The starting design is a 73-residue minibinder that lays two helices against an AcrR-family DNA-binding transcriptional regulator from Actinomycetes.

Target, possibly one domain of the protein: MKTEGLRERKKRAMRRQLSDTATRLFLERGFDSVRVADVAEACGVSEKTVFNYFPTKEALVLDRLEATADALRTHLADPALPPVEAMLRVLAEELRELTTSLAADERALAGYRRFGDLLRETPSLRAYQNDAADRFADVAAEVLAARAGLRAEDPEPQVAAAALLGLWRVQFRALRTHVRPGRPVEDAVAEVTGEVRRAAALLEGGLAGFPAVS

Starting design: SSALSFYRFIIRILLFVMSPLYKRLRRAIESGDDDSEEEIERLMDELKELEPLLREMVEDYEEIEREDDDDDD

The predicted pose of the binder on its target:
Amino acid sequence: MKTEGLRERKKRAMRRQLSDTATRLFLERGFDSVRVADVAEACGVSEKTVFNYFPTKEALVLDRLEATADALRTHLADPALPPVEAMLRVLAEELRELTTSLAADERALAGYRRFGDLLRETPSLRAYQNDAADRFADVAAEVLAARAGLRAEDPEPQVAAAALLGLWRVQFRALRTHVRPGRPVEDAVAEVTGEVRRAAALLEGGLAGFPAVS
Amino acid sequence: SSALSFYRFIIRILLFVMSPLYKRLRRAIESGDDDSEEEIERLMDELKELEPLLREMVEDYEEIEREDDDDDD
Repeated sequence: MKTEGLRERKKRAMRRQLSDTATRLFLERGFDSVRVADVAEACGVSEKTVFNYFPTKEALVLDRLEATADALRTHLADPALPPVEAMLRVLAEELRELTTSLAADERALAGYRRFGDLLRETPSLRAYQNDAADRFADVAAEVLAARAGLRAEDPEPQVAAAALLGLWRVQFRALRTHVRPGRPVEDAVAEVTGEVRRAAALLEGGLAGFPAVS
Repeated sequence: SSALSFYRFIIRILLFVMSPLYKRLRRAIESGDDDSEEEIERLMDELKELEPLLREMVEDYEEIEREDDDDDD
């Protein structure tokens, strides 16, 4: 079943164009020197169009978070997929993209590990990670609610979204443990996948009855 | 090309996090309040940890771009 149309692909392409352009301008001129109007002009759109995609200037650099949100929307909306299985597909996509990137350049692993250390040590990066998780949980709750014929604020989509994002946190923690210098990436992937599956098995009983509207 | 997406991802997060820190730092310096000295120290400590990683990611990103351009030529 096709779950993404031409309109949705065009929206993603525009979002990516805006974010790529903004990031380039920020690196060339400095963040404070670049205004949203500059990004809009470079892309041939209005500032209103930019703000329709990105609520703040700072958000312009976060295209990757939108990809995760889009994956959540795609997989959790699929009525043929139990919610836990849908979440596992989101996580598998993220794992594959990360490991492909790490394999493409020998310097990338060291950078990835330093970034991971700073995520745990730096208050502002910890806040970023928590805000991202909250955003993803909100997206998941909205999609699950629509799937169930409920409102996003109802307890069922709220608790289901929170539980599913627990799997995202398990994967992130497992990556920190298993992706290390001198270890084949594929061995680390096997360990990460195993831990995520153990956590998913714990959730499956509790979420197996989550409703879907026909 | 796949490596570039990794570096762009990290660079974007660092820019997103660091920009508000610089704004807060500027405001705290301009304020001059007694409480501002602790805020300045905390902000500078975070930026001192984050800035070297941003610099390294940008340097690696640019080096990979040069390698990709040379291969095309």

Helix 1 presents Phe6, Ile10, Ile13, Phe16 and Val17 to a largely hydrophobic surface that includes target Leu62, Tyr112, Phe115, Leu125 and Tyr128. Helix 2 adds Leu50 and Leu53, along with acidic residues that pair with target Arg107 and Arg114. All structures and binding outcomes here are predictions from a modelled interface, not measurements. Edits are always to the binder, and each candidate is made from and compared with the current lead, initially the starting design.

Phe9 to Met with Ile13 to Gly ranks far lower. Met9 still lies against target Arg64, but Gly13 gives up the packing on target Phe115 and only grazes Tyr128. Glycine probably leaves a cavity and loosens the helix.

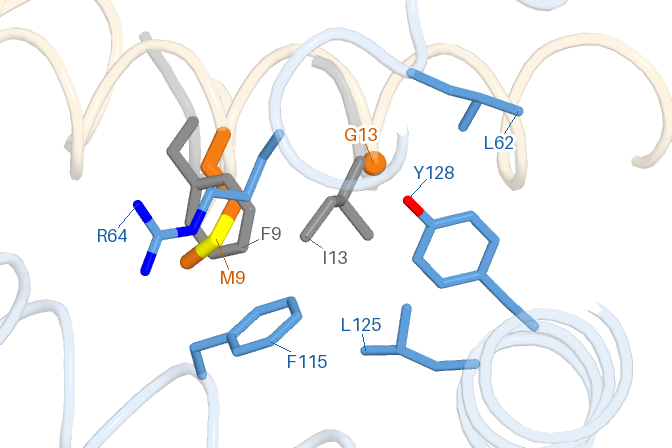
Ile13 to Gly and Phe9 to Met near target Arg64, Phe115 and Tyr128, with old side chains gray, new ones orange and target residues blue. These views use one predicted model apiece and draw its polar contacts as dashes; some don't hold up in repeat predictions, and the text doesn't count them.

Tyr7 to Val with Ile10 to Tyr underperforms badly in silico, and no reliable pose emerges. Valine cannot make Tyr7's side-chain hydrogen bonds to target Asp105 and the Ala108 backbone, and tyrosine may be too large for Ile10's place on target Phe115.

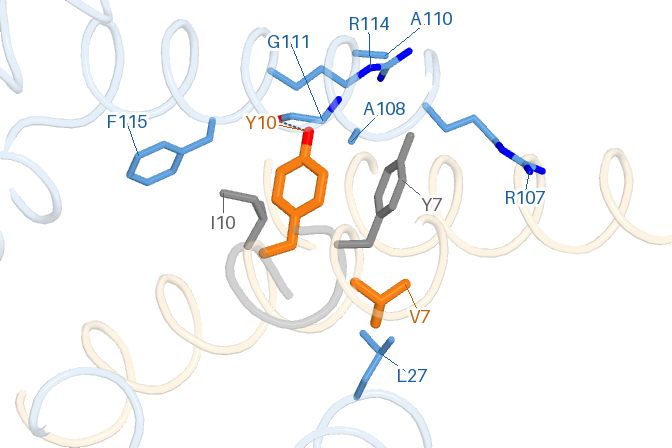
Tyr7 to Val and Ile10 to Tyr near target Ala108 and Phe115.

With Ile11 to Leu and Val17 to Leu, predicted affinity is much lower and the binder's placement is uncertain. Ile11 originally touches target Leu27, while Val17 nestles among target Ser124, Leu125 and Tyr128. Both edits preserve hydrophobicity, so shape is the likely problem.

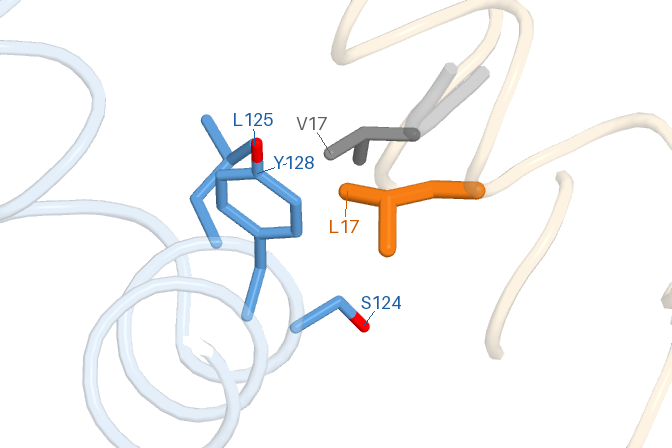
Val17 to Leu beside target Ser124, Leu125 and Tyr128.

Lys48 to Arg with Glu49 to Arg is predicted to be tolerated, and the current lead stays. Position 48 has no lasting target contact either way. Arg49 removes a like-charge approach to target Glu121 but only brushes it, which may explain the lack of gain.

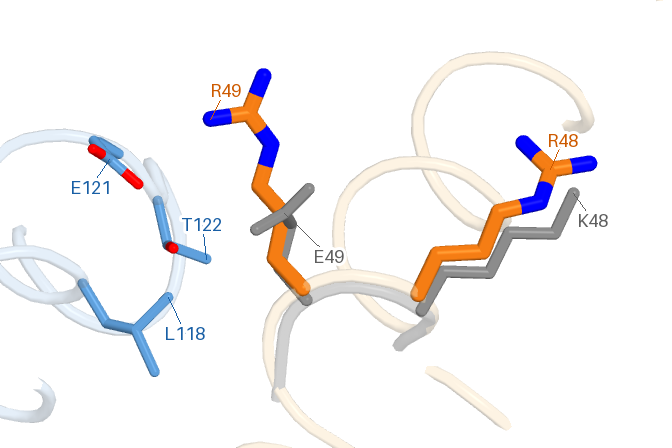
Glu49 to Arg and Lys48 to Arg, with target Leu118, Glu121 and Thr122.

The pairing of Ser2 to Asp and Phe6 to Trp ranks lower. Asp2 keeps the backbone hydrogen bond to target Ser101 and adds contact with Thr100. Trp6 retains target Tyr112 but trades Ser101 and Ala108 for Leu98 and Leu102, suggesting that the larger ring sits differently.

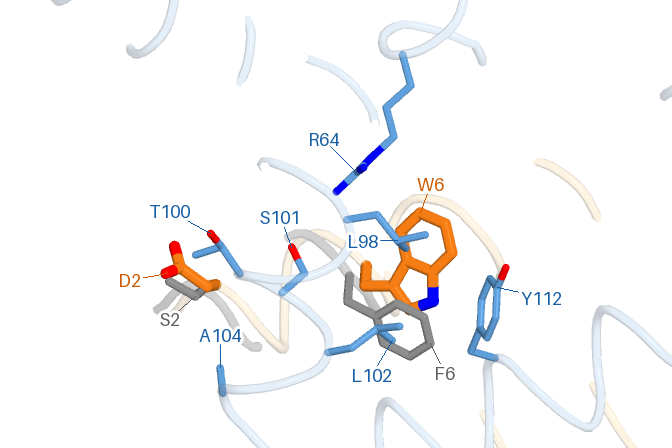
Phe6 to Trp and Ser2 to Asp near target Leu98, Ser101 and Tyr112.

On changing Ser2 to Gln and Leu21 to Lys, the modelled interface deteriorates sharply. Gln2 keeps its backbone bond to target Ser101. Lys21 hydrogen-bonds to target Ser124 where leucine packed, and binder Glu46 loses its packing on target Thr122 and Pro123. A charge at 21 may unsettle this end of the site.

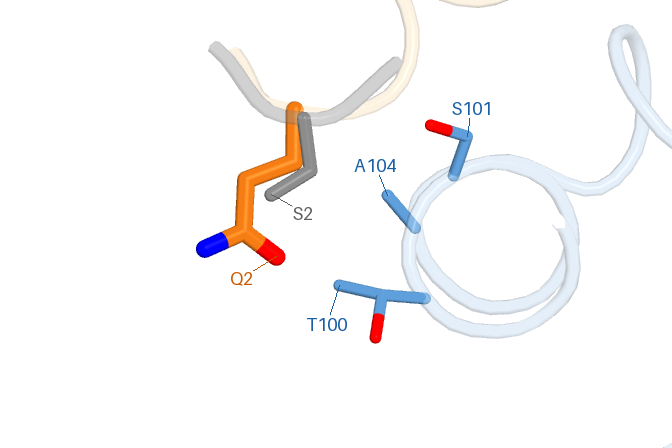
Ser2 to Gln beside target Thr100, Ser101 and Ala104.

Glu49 to Leu with Leu50 to Gly is predicted to be severely damaging, and the model finds no convincing pose. Removing the side chain that covers target Thr122 and Leu125 probably outweighs any relief from deleting the charge near target Glu121.

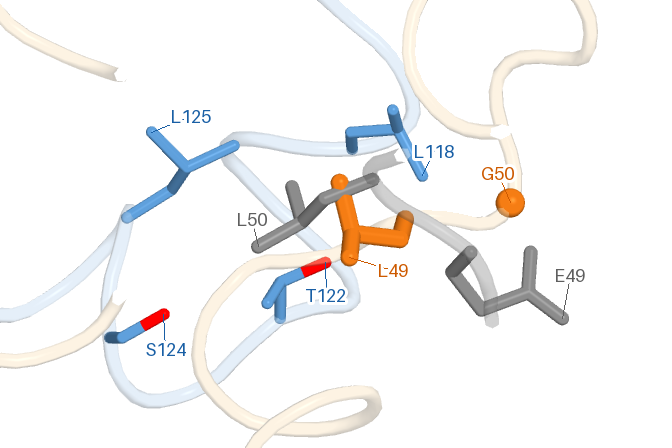
Leu50 to Gly and Glu49 to Leu, overlaid on the earlier pose near target Thr122 and Leu125.

Phe9 to Leu with Arg12 to Gly outperforms the current lead in silico, and both edits carry forward. Leu9 maintains contact with target Arg64. Gly12 sheds arginine's salt bridge to target Asp20 and hydrogen bond to Thr23, and barely reaches Val61 and Leu62, while binder Arg8 now meets target Ser19 and Asp20. Lost bonds do not explain a gain; perhaps the bulky arginine hindered the helix's seating.

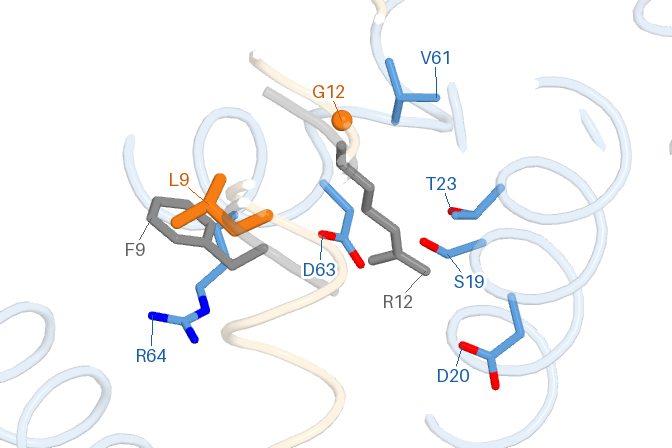
Arg12 to Gly and Phe9 to Leu near target Asp20, Thr23, Val61 and Arg64.

Predicted affinity is lower for Ile10 to Leu with Leu50 to Ile. Leu10 still meets target Phe115, but Ile50 keeps only target Thr122 and loses Leu125. Binder Tyr7 also loses its original hydrogen bonds. Side-chain branching seems to matter even at equal size.

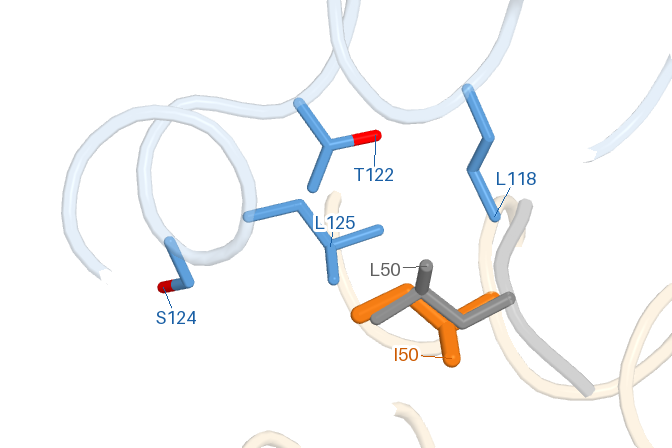
Leu50 to Ile near target Thr122 and Leu125.

Ile13 to Trp with Phe16 to His ranks much lower. Trp13 keeps target Phe115 and Tyr128, reaches Gln129 and bonds to the Leu125 backbone, yet both edited positions lose target Leu62. The large indole and more polar histidine plausibly fit this hydrophobic patch poorly.

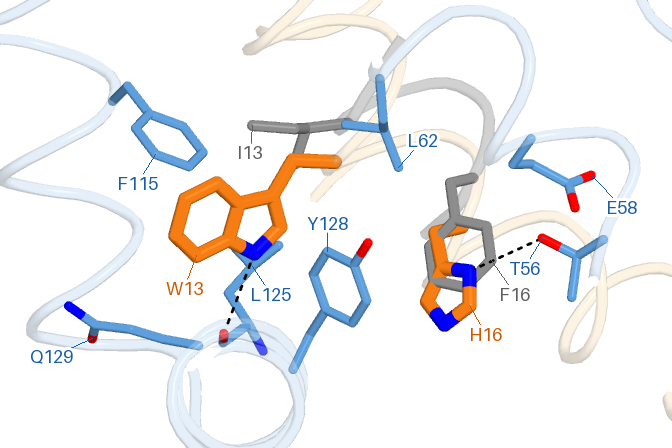
Ile13 to Trp and Phe16 to His near target Leu62, Phe115 and Tyr128.

Tyr7 to Phe with Leu9 to Phe ranks about level and is not kept. Phe7 lacks the hydroxyl's hydrogen bonds but rests on target Arg107 and Ala108, and Phe9 meets target Arg64 as leucine does. The hydroxyl appears dispensable.

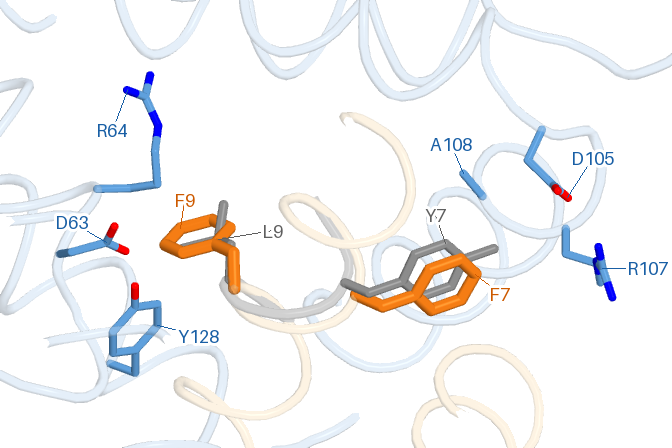
Tyr7 to Phe and Leu9 to Phe near target Arg64, Asp105, Arg107 and Ala108.

With Ser2 to Pro and Tyr7 to Phe, the modelled interface improves, and this candidate becomes the current lead. Pro2 retains the backbone bond to target Ser101 and adds packing on Thr100 and Ala104, while Phe7 again lies on target Arg107 and Ala108. Proline suits the start of a helix and may supply the gain, though it is never tested alone.

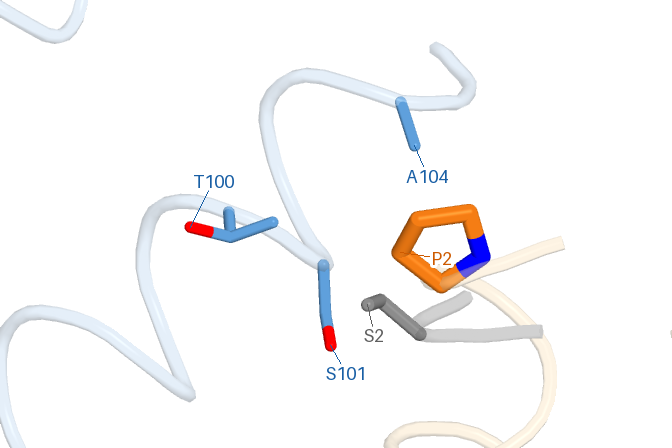
Ser2 to Pro beside target Thr100, Ser101 and Ala104.

Leu9 to Arg with Met57 to Phe underperforms heavily in silico, without a dependable pose. Arginine would bring a positive charge against target Arg64, and a rigid ring could crowd Met57's spot over target Gly111.

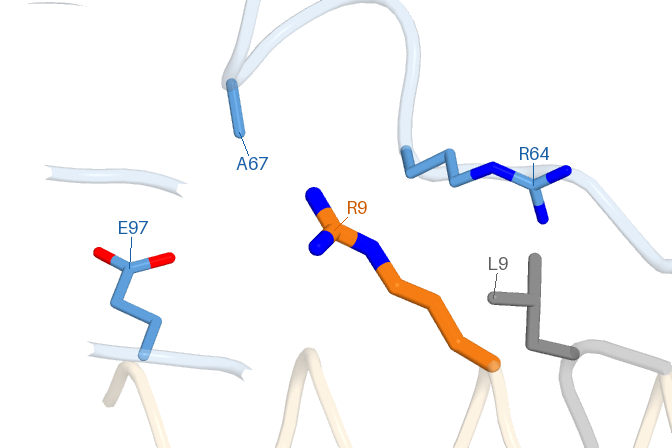
Leu9 to Arg near target Arg64, Ala67 and Glu97.

Glu49 to Lys with Asp60 to Glu leaves predicted affinity essentially unchanged, so neither edit is kept. Lys49 leans on target Leu118 without forming a salt bridge to Glu121, and Glu60 touches target Arg107 as aspartate does.

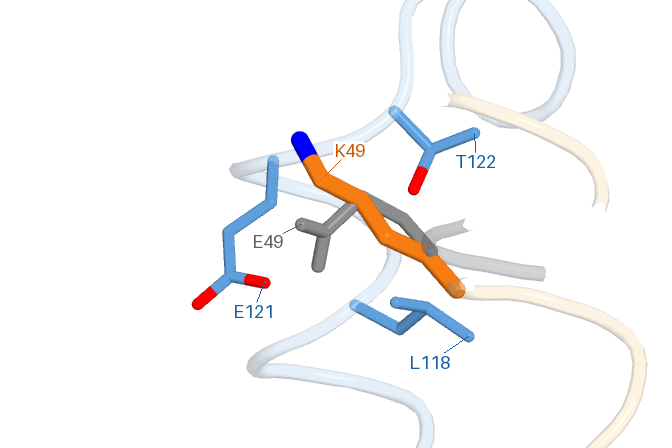
Glu49 to Lys near target Leu118, Glu121 and Thr122.

Combining Leu9 to Arg with Asp60 to Glu ranks far lower, and the pose is unresolved. Glu60 is tolerated in the previous candidate, whereas both Arg9 candidates fare poorly. This points to Arg9, probably through repulsion from target Arg64.

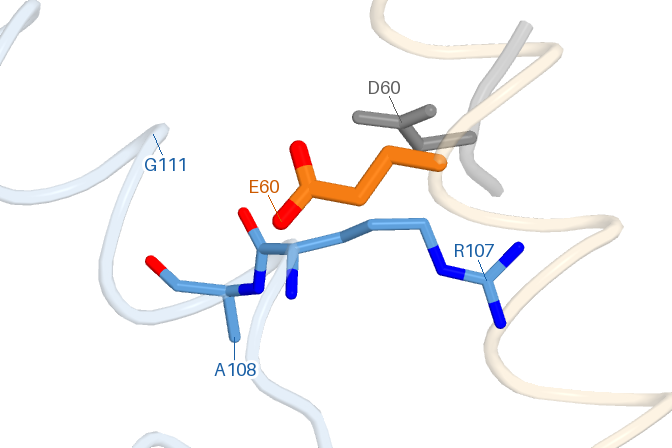
Asp60 to Glu, overlaid on the earlier pose near target Arg107, Ala108 and Gly111.

Asp60 to Phe with Glu63 to Leu is predicted to be damaging. Phe60 still contacts target Arg107, but Leu63 hardly reaches it and the Glu63 salt bridge disappears. This arginine seems to prefer acidic neighbours on helix 2.

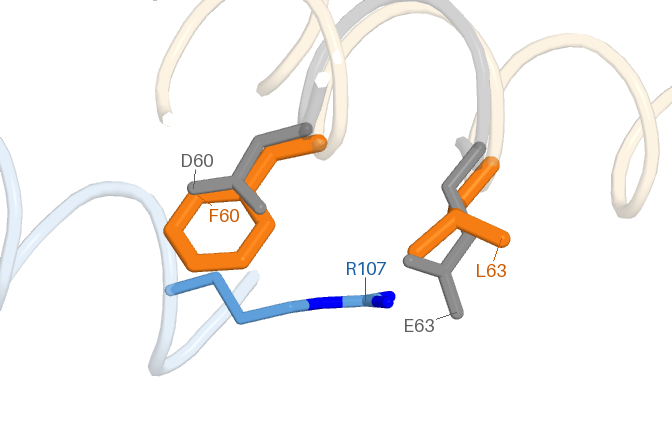
Asp60 to Phe and Glu63 to Leu beside target Arg107.

For Ile13 to Glu with Ile64 to Pro, predicted affinity is far lower and no trustworthy pose is found. Glutamate would bury a charge against target Phe115 and Tyr128. Proline could kink helix 2 where Ile64 touches target Asp105 and Arg107.

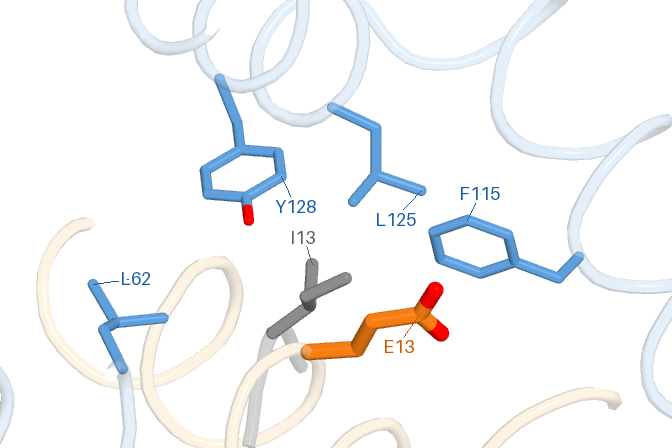
Ile13 to Glu, overlaid on the earlier pose near target Leu62, Phe115 and Tyr128.

Ile10 to Leu with Ile13 to Leu makes the modelled interface deteriorate greatly. Both leucines still meet target Phe115, and Leu13 keeps Tyr128, although binder Phe6 shifts from target Gly111 toward Leu98 and Ser101. These contacts hardly account for so large a drop; isoleucine's exact shape may matter.

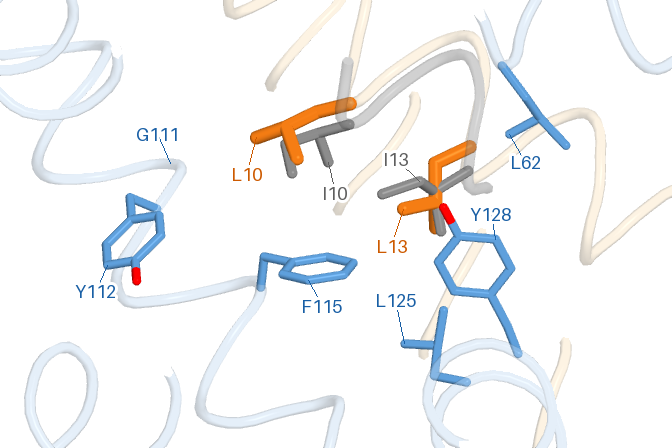
Ile13 to Leu and Ile10 to Leu near target Leu62, Phe115 and Tyr128.

The best design overall carries Ser2 to Pro, Tyr7 to Phe, Phe9 to Leu and Arg12 to Gly. It ranks far higher than the start, and its interface is predicted with confidence.

Final design: SPALSFFRLIIGILLFVMSPLYKRLRRAIESGDDDSEEEIERLMDELKELEPLLREMVEDYEEIEREDDDDDD

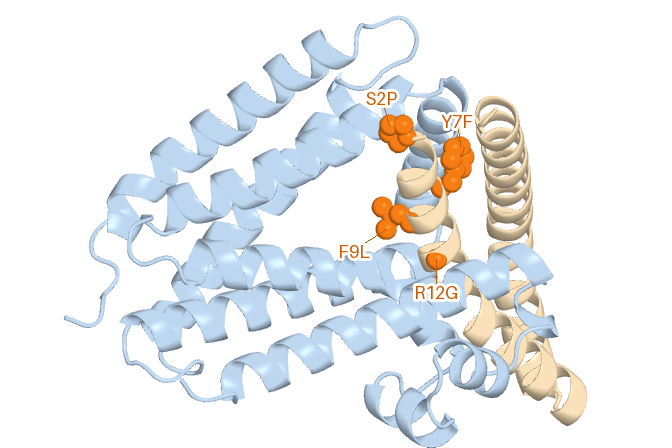
The whole final complex, with the target pale blue, the binder pale orange and side chains that differ from the start as orange spheres.

Although every edit is tested as part of a pair, the predictions favor a closely fitted hydrophobic face on helix 1. Ile10 and Ile13 sit on target Phe115, with Ile13, Phe16 and Val17 around target Tyr128, and Phe6 on target Tyr112. At the edges, they favor proline at 2, an aromatic ring at 7, leucine or phenylalanine at 9 and glycine over arginine at 12.

On helix 2, the favored pattern is Leu50 and Leu53 over target Leu125 and Leu118, with acidic residues at 56, 60, 63 and 67 facing target Arg114 and Arg107. Positive charge at 48 and 49 makes little predicted difference. The predictions argue against arginine at 9, glycine at 13 or 50, polar or oversized side chains in the hydrophobic face, and removing the acids near target Arg107. Even swaps among leucine, isoleucine and valine in the central contacts are disfavored in the pairs tried.